# Designing a nanobody against a cellobiose porter IIA component

The target is component IIA of a PTS family cellobiose porter, a sugar uptake system, from the Terrabacteria group. The site is a helical surface together with the target's N-terminus, and the binder is a nanobody.

Target sequence: MEGIESVAFQIIASVGSARSYYIEAIQAAKQGQIKRAKEMVAEGEKEFIQGHHAHAGLIQKEAANESVHLNLILMHAEDQLMSAEGFKIVAEEFIDAYERFEKLESRLS

Starting binder: QLQLVESGGGLVQAGGSMRLSCAASRNDGISFVGWHRQAPGKQRELVAKIDDGGTDYADSVKGRFTISRDNTKNTVYLQMNSLKVEDTAVYYCAAYLARLGLAYWGQGTQVTVSS

The two are predicted to dock like this:
């Protein structure tokens, strides 16, 4: 297993885990578990940072004129990193929305 | 949603062997399973992976570590032979569900190799 390929799988596993946390955070917020949802986003951020750090290492290698051979698994790692970043934004917005719904519903009862 | 539980870690002398297990709560949708390790002060690194197409290993463990699976038990194993002090780390299993773009990690098991 080449070093670049190993880094790509490392990125995929880290940011895939971040996505898992963000999606589950939305579900927790939907069920009224706002505190748990915010904690899950924080766990997702820890995983995202690990993947982003590994990715930054590849960018530094290319900037230092070292060859970085593109392949399908590296391209997949890139698309998963971008996707996870987007899911964080979506999760934060839904948590805010469900928190506001909970407050509004408590006034209507 | 998917739970992974590692077991089998502990203390072993250099040159010894150890087998780690990763029990999954279910097996459907998993594209690959990987064993990762994190030594003190280092980043997590993938050391072995297994999918329907076979196995692959980091250069640092080739010929010493063997990944395998038992689908009847939803369990993936890492057989570690000829252990070195530099193999000391917390070992994690991770499962990647490619169709969903999701991954799940176990809690980790400590492996300590003494000289």
């Amino acid at each position: 297993m080449e070093g670049i390929e190993s880094v790509a799988f490392q990125i995929i596993a880290s940011v895939g885990s971040a996505r898992s946390y963000y999606i589950e955070a939305i579900q927790a917020a939907k069920q009224g578990q706002i505190k748990r949802a915010k904690e899950m986003v924080a766990e997702g951020e820890k995983e995202f940072i690990q993947g982003h750090h590994a990715h930054a290492g590849l960018i530094q290698k290319e900037a230092a004129n070292e060859s970085v051979h593109l392949n399908l698994i590296l391209m997949h790692a890139e698309d998963q990193l971008m996707s996870a970043e987007g899911f964080k934004i979506v999760a934060e917005e839904f948590i805010d929305a469900y928190e506001r719904f909970e407050k509004l519903e408590s006034r209507l009862s | 949603q998917l739970q992974l539980v590692e077991s089998g870690g502990g203390l072993v002398q250099a040159g010894g062997s150890m087998r780690l297990s990763c029990a999954a709560s279910r097996n459907d949708g998993i594209s690959f399973v990987g064993w990762h390790r994190q030594a003190p002060g280092k980043q997590r690194e993938l050391v072995a992976k297994i999918d329907d197409g076979g196995t692959d290993y980091a250069d640092s463990v080739k010929g010493r570590f063997t990944i395998s699976r038992d689908n009847t038990k939803n369990t993936v194993y890492l057989q570690m032979n000829s252990l070195k002090v530099e193999d000391t780390a917390v070992y994690y299993c991770a499962a990647y569900l490619a169709r969903l773009g999701l991954a799940y990690w176990g809690q980790g098991t400590q492996v300590t190799v003494s000289s």

All structures and binding outcomes here come from computation, not measurement. Numbering runs sequentially along each chain instead of following an antibody scheme.

At the start, the binder's CDR3 lies across target I12 through S20 and reaches H76, while CDR2 meets target M1. Binder F32, L46 and K49 gather around target F9, and binder R44 forms a salt bridge with target E47. Every mutation is in the binder, and each variant is built from and compared with the best design so far, called the reference.

## CDR3 and the residues facing the target's N-terminal stretch

Problem: What would you expect if F32M in CDR1 and L102Y in CDR3 were applied to the binder?

Solution: Expect much weaker binding. In the reference, F32 rests on target F9, and L102 on target R19 and S20. The variant cannot be placed reliably, so its contacts cannot tell us whether losing one ring or adding the other is responsible.

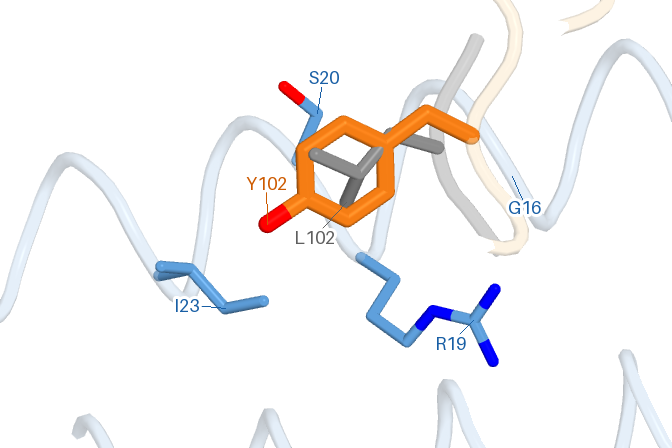
L102Y near target G16, R19, S20 and I23, with the old side chain gray, the new one orange and target residues blue. Each close-up shows one of several predicted models, with close polar atoms joined by dashes; the description keeps to bonds found in a majority of the models.

Problem: Weaker or stronger: the binder with L102Q?

Solution: Neither, by prediction, so the reference stays. Glutamine lies against target S20 and I23 where leucine meets R19 and S20, and binder R44 loses its backbone hydrogen bond to target Q10. Position 102 apparently does not require a hydrophobic side chain.

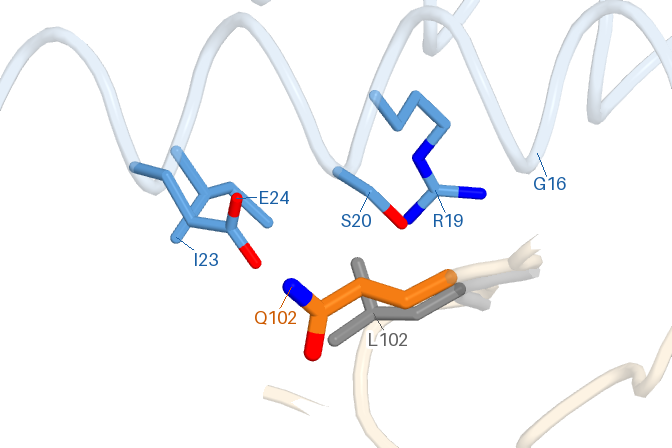
L102Q beside target R19, S20, I23 and E24.

Problem: If we swap in Y96F in CDR3, does the binder hold the target any differently?

Solution: Yes, it is predicted to lose hold. Y96 sits against target I12 and hydrogen bonds to target H76. Phenylalanine keeps the ring but lacks the hydroxyl, which suggests that this bond matters, although the variant has no dependable pose to confirm it.

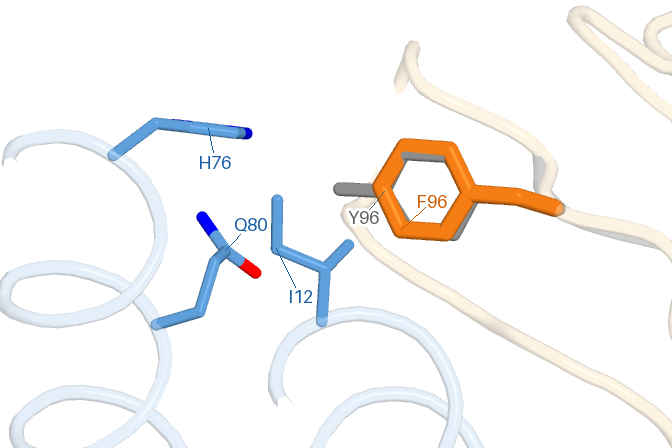
Y96F with target I12, H76 and Q80.

Problem: What happens when the binder carries Y57F in CDR2 and A94L in CDR3?

Solution: Predicted binding improves, and this variant becomes the reference. Residue 57 keeps its backbone-to-backbone hydrogen bond with target M1, which needs no hydroxyl. A94 has no steady contact, whereas the longer leucine reaches target A13. Binder Y96 also gains packing against target H76, and binder W105 a hydrogen bond to target E47. The added hydrophobic contact is a plausible cause, but neither mutation is tested alone.

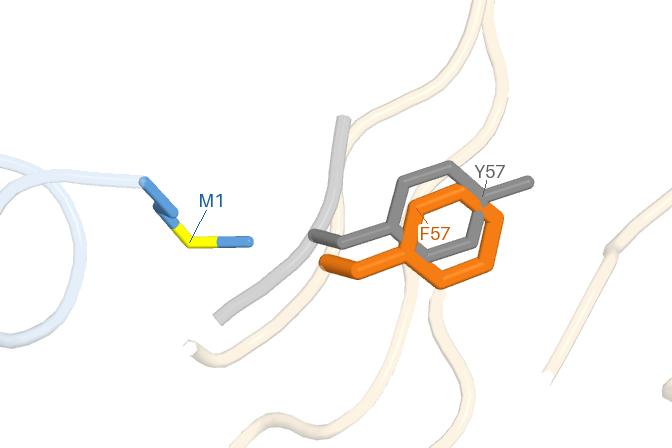
Y57F next to target M1.

## CDR3 along the target helix

Problem: Does the variant with L100W and A103R outperform the reference?

Solution: No, it is computed to underperform badly, with no trustworthy pose. In the reference, the L100 backbone bonds to target R19. A103 nestles against target A13, G16 and S17, its backbone hydrogen bonding to G16 and S20. Arginine probably cannot fit so close to the helix, though the bulky tryptophan may also contribute.

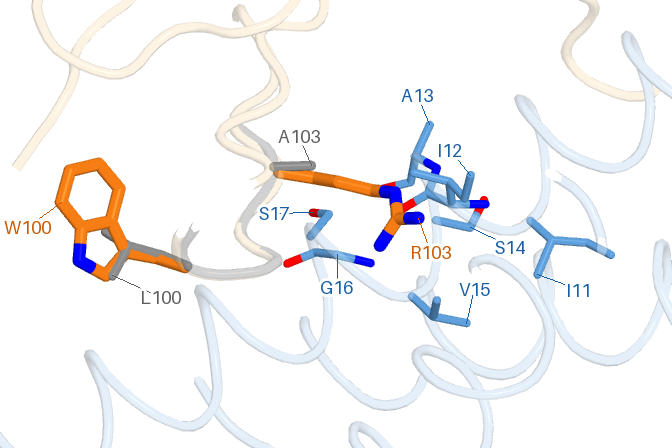
A103R and L100W laid onto the earlier design's pose, with target I11 through S17.

Problem: Suppose F57Y, L100G and A103V were introduced. What would happen to binding?

Solution: It is predicted to weaken greatly, leaving the binder's placement uncertain. F57Y restores the starting residue beside target M1. Glycine could loosen the backbone that bonds to target R19, and branched valine could crowd target G16, but these effects cannot be separated.

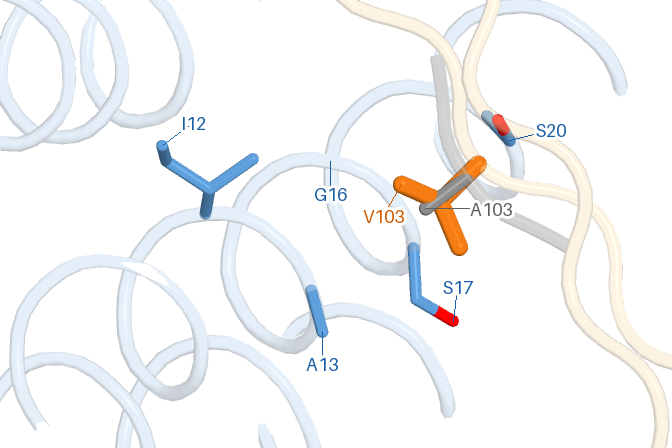
A103V with target I12, A13, G16, S17 and S20.

Problem: What would you expect from G101N?

Solution: Expect weaker binding. Asparagine keeps glycine's backbone hydrogen bond to target R19, adds one to target H76 and leans on target Q80. However, binder Y96 loses its packing against H76, so the new side chain may disturb a better arrangement.

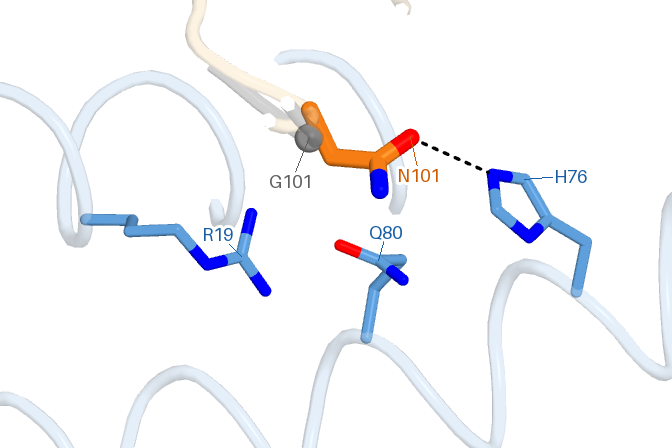
G101N among target R19, H76 and Q80.

Problem: Weaker or stronger: the binder with G101Y?

Solution: Weaker, in the model. The backbone bond to target R19 survives, and the ring adds packing against target R19, H76 and Q80, so the contacts do not explain the decline. Since asparagine also falls short, the loop may need a backbone shape that glycine adopts most easily.

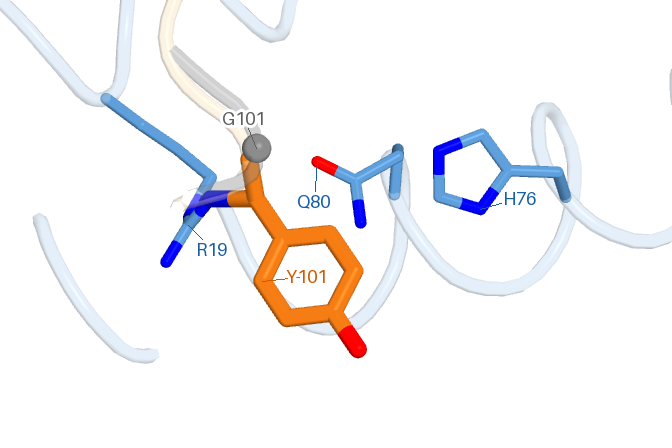
G101Y among target R19, H76 and Q80.

## The CDR2 and CDR3 sides of the interface

Problem: If we swap in A58V in CDR2, does the binder hold on any differently?

Solution: Yes, it is predicted to hold on better and becomes the reference. Alanine only grazes target M1, and valine just brushes M1 and S6. Nearby, binder L46 gains packing against target S6, and binder K49 against target M1. The benefit may be indirect, with valine helping its neighbors settle.

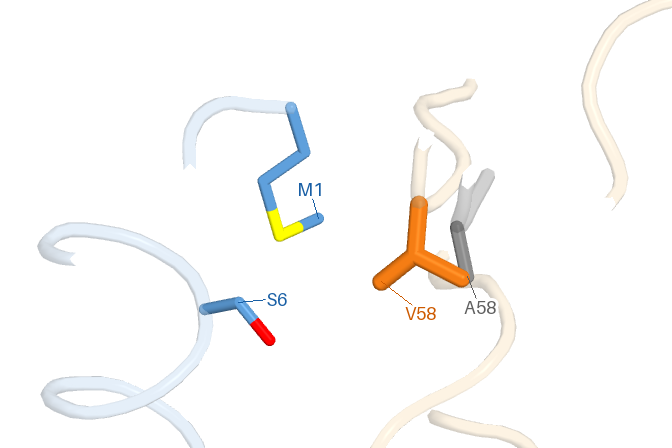
A58V near target M1 and S6.

Problem: What happens to binding when CDR3 carries L102Y and Y104H?

Solution: Computed binding deteriorates sharply. Residue 102 shifts from target R19 to I23. Y104 rests on target S20, whereas the smaller histidine merely skims target E24. A new hydrogen bond from binder Y96 to target Q80 does not compensate. Lost packing along the helix may be the cause, and either mutation could be responsible.

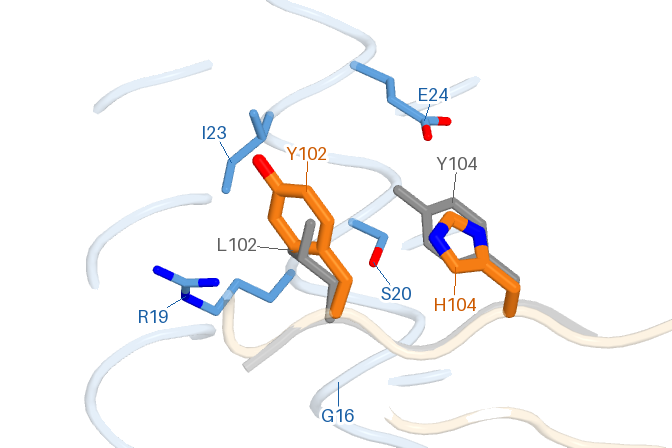
L102Y and Y104H with target R19, S20, I23 and E24.

Problem: Is it fair to say that the variant with D56I in CDR2 and A103Y outperforms the reference?

Solution: No, its predicted binding is far weaker. Isoleucine removes a like-charge pairing with target E5 and still touches target M1, but gives up aspartate's hydrogen bond to the M1 backbone. Y103 reaches target I12 and H76 while losing alanine's contact with A13 and backbone bond to G16. Binder Y96 loses its hold on target I12 and its bond to H76, and binder F32 leaves target F9. The new ring appears to displace established contacts, though D56I may share the blame.

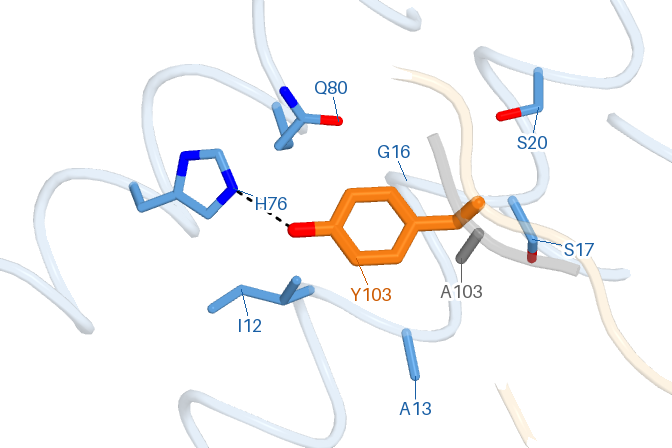
A103Y with target I12, A13, G16, S17, S20 and H76.

Problem: Suppose A98L, R99E and L102Q were introduced into CDR3. What would happen?

Solution: Binding is predicted to improve, and all three mutations enter the reference. Leucine at 98 reaches the ring of target H76, where alanine has no steady contact. Residue 99 reverses charge but has no lasting partner in either form. Residue 102 trades target R19 for S20 and I23. Binder Y104 gains a hydrogen bond to target E24, while binder L46 leaves target F9. Because L102Q alone is neutral in the starting design, the gain may come from the other mutations or from the combination.

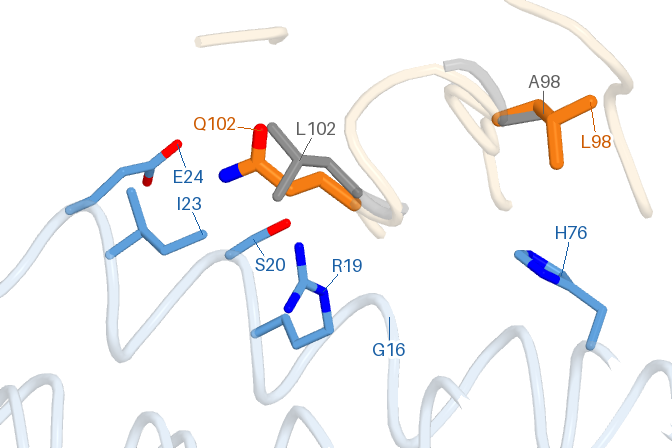
L102Q and A98L with target R19, S20, I23, E24 and H76.

Problem: What would you expect if L98S, G101W and Q102I were applied?

Solution: Expect far weaker binding, with no clear pose. Serine probably forfeits leucine's packing against target H76, tryptophan adds bulk where glycine bonds to target R19, and isoleucine puts a branched side chain beside target S20 and I23. Any of these could contribute.

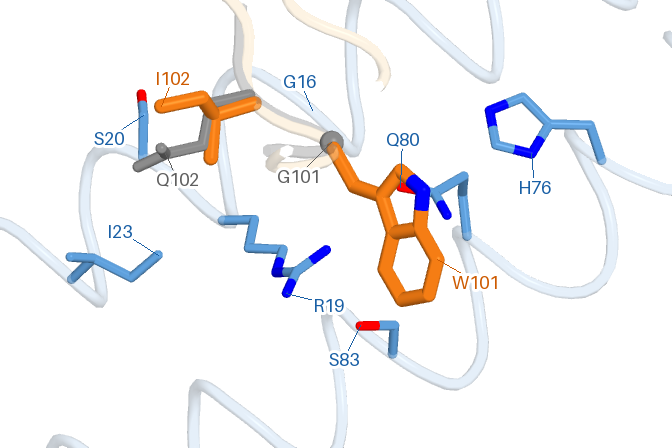
Q102I and G101W with target R19, S20, I23, H76 and Q80.

Problem: Weaker or stronger: the binder with D56V and A103I?

Solution: Much weaker, by prediction, and no reliable arrangement emerges. Valine's side chain cannot make aspartate's hydrogen bond to target M1, and isoleucine probably crowds alanine's place against target A13, G16 and S17.

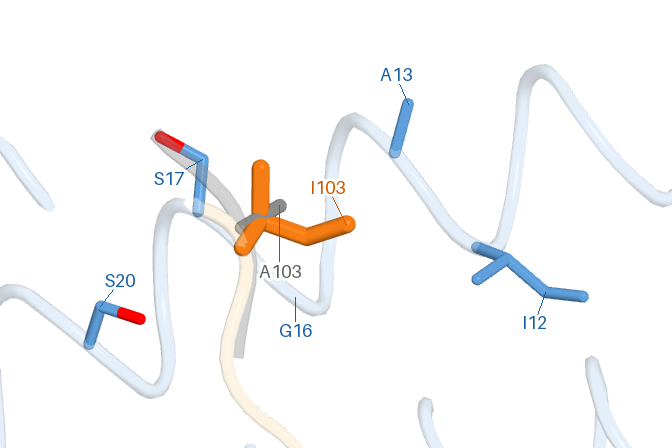
A103I with target I12, A13, G16, S17 and S20.

Problem: If we swap in K49I in CDR2 and G101W, does the binder's hold change?

Solution: Yes, it is computed to weaken severely, without a settled pose. K49 lies against target M1 and F9, which the shorter isoleucine may not span. Tryptophan replaces the glycine beside target R19, and the earlier single mutations there suggest a cost of its own.

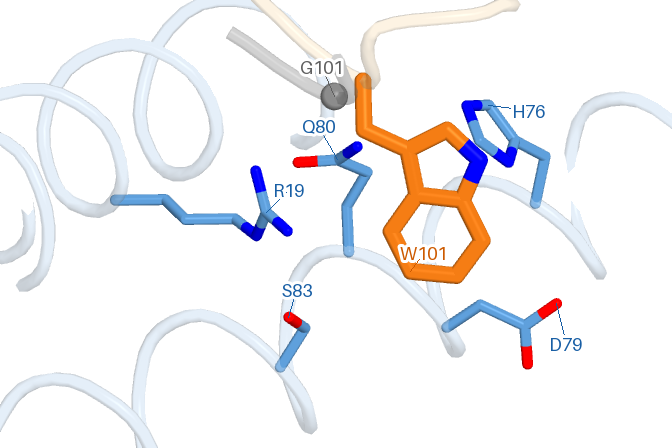
G101W with target R19, H76, D79, Q80 and S83.

Problem: What happens when the binder carries A103L?

Solution: Predicted binding deteriorates greatly, and the binder cannot be positioned with confidence. This variant isolates position 103. Alanine's methyl group fits against target A13, G16 and S17. Leucine, though also hydrophobic, likely pushes the loop too far out to keep its backbone bonds to G16 and S20.

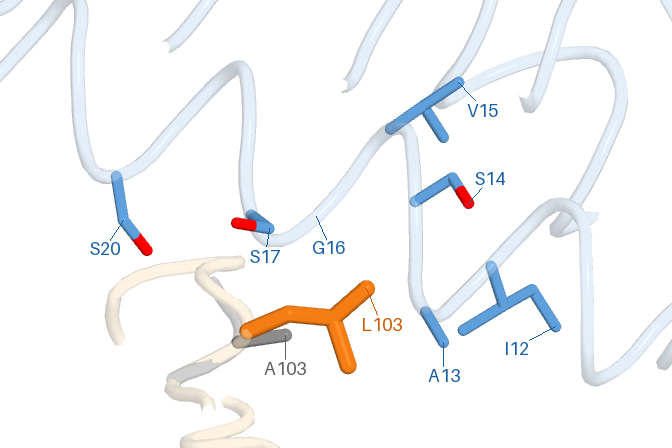
A103L laid onto the earlier design's pose, with target I12 through S17 and S20.

Problem: Does the variant with F57T, V58L and G101Y outperform the reference?

Solution: No, it is predicted to fall far short. T57 keeps the backbone bond to target M1, and L58 extends valine's glancing contacts to target E2 and G3. Y101 lies against target R19, H76 and Q80 but lacks glycine's backbone bond to R19. Binder L46 regains target F9 but loses Q10, and target M1 gains a bond from binder D59 while losing binder K49. G101Y alone costs less in an earlier reference, so the CDR2 mutations may add to the loss.

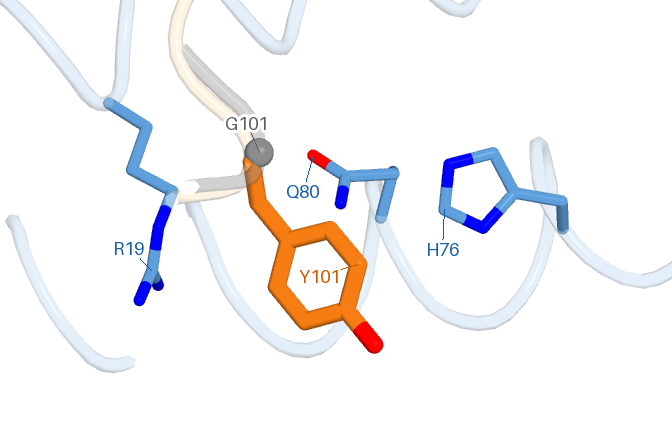
G101Y beside target R19, H76 and Q80.

## The whole interface

The best design carries Y57F, A58V, A94L, A98L, R99E and L102Q. It is predicted to bind far better than the start, and its modelled interface is confident.

Final binder: QLQLVESGGGLVQAGGSMRLSCAASRNDGISFVGWHRQAPGKQRELVAKIDDGGTDFVDSVKGRFTISRDNTKNTVYLQMNSLKVEDTAVYYCLAYLLELGQAYWGQGTQVTVSS

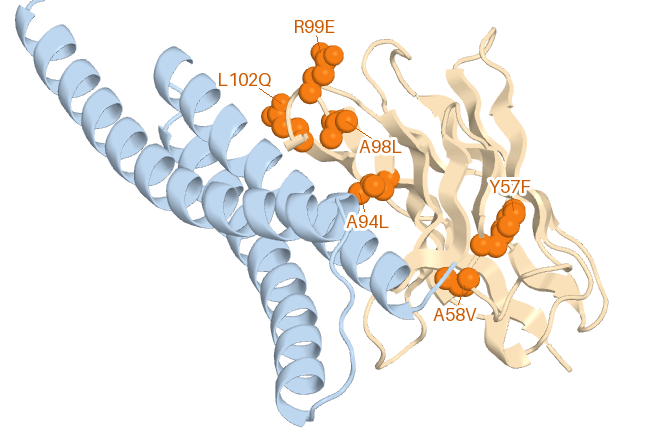
The final complex, with the target pale blue, the binder pale orange and side chains that differ from the start as orange spheres.

The predictions favor a CDR3 that lies close enough to the helix for its backbone to hydrogen bond with target G16, R19 and S20. That means alanine at binder position 103 and glycine at 101, with tyrosine at 96 offering a ring to target I12 and a hydroxyl to H76. Position 102 accepts leucine or glutamine, and Y104 is best kept against target S20 and E24.

Around this core, the favored designs add moderate hydrophobic bulk where alanines make little contact: valine at 58 and, each alongside other mutations, leucines at 94 and 98. They retain binder F32, L46, K49, D56 and the backbone of 57 along the target's N-terminal stretch, and binder R44 and W105 at target E47.

The predictions argue against enlarging binder positions 103 or 101 and against removing the Y96 hydroxyl. On this surface, extra contacts seem to help only when they leave the close fit of CDR3 intact.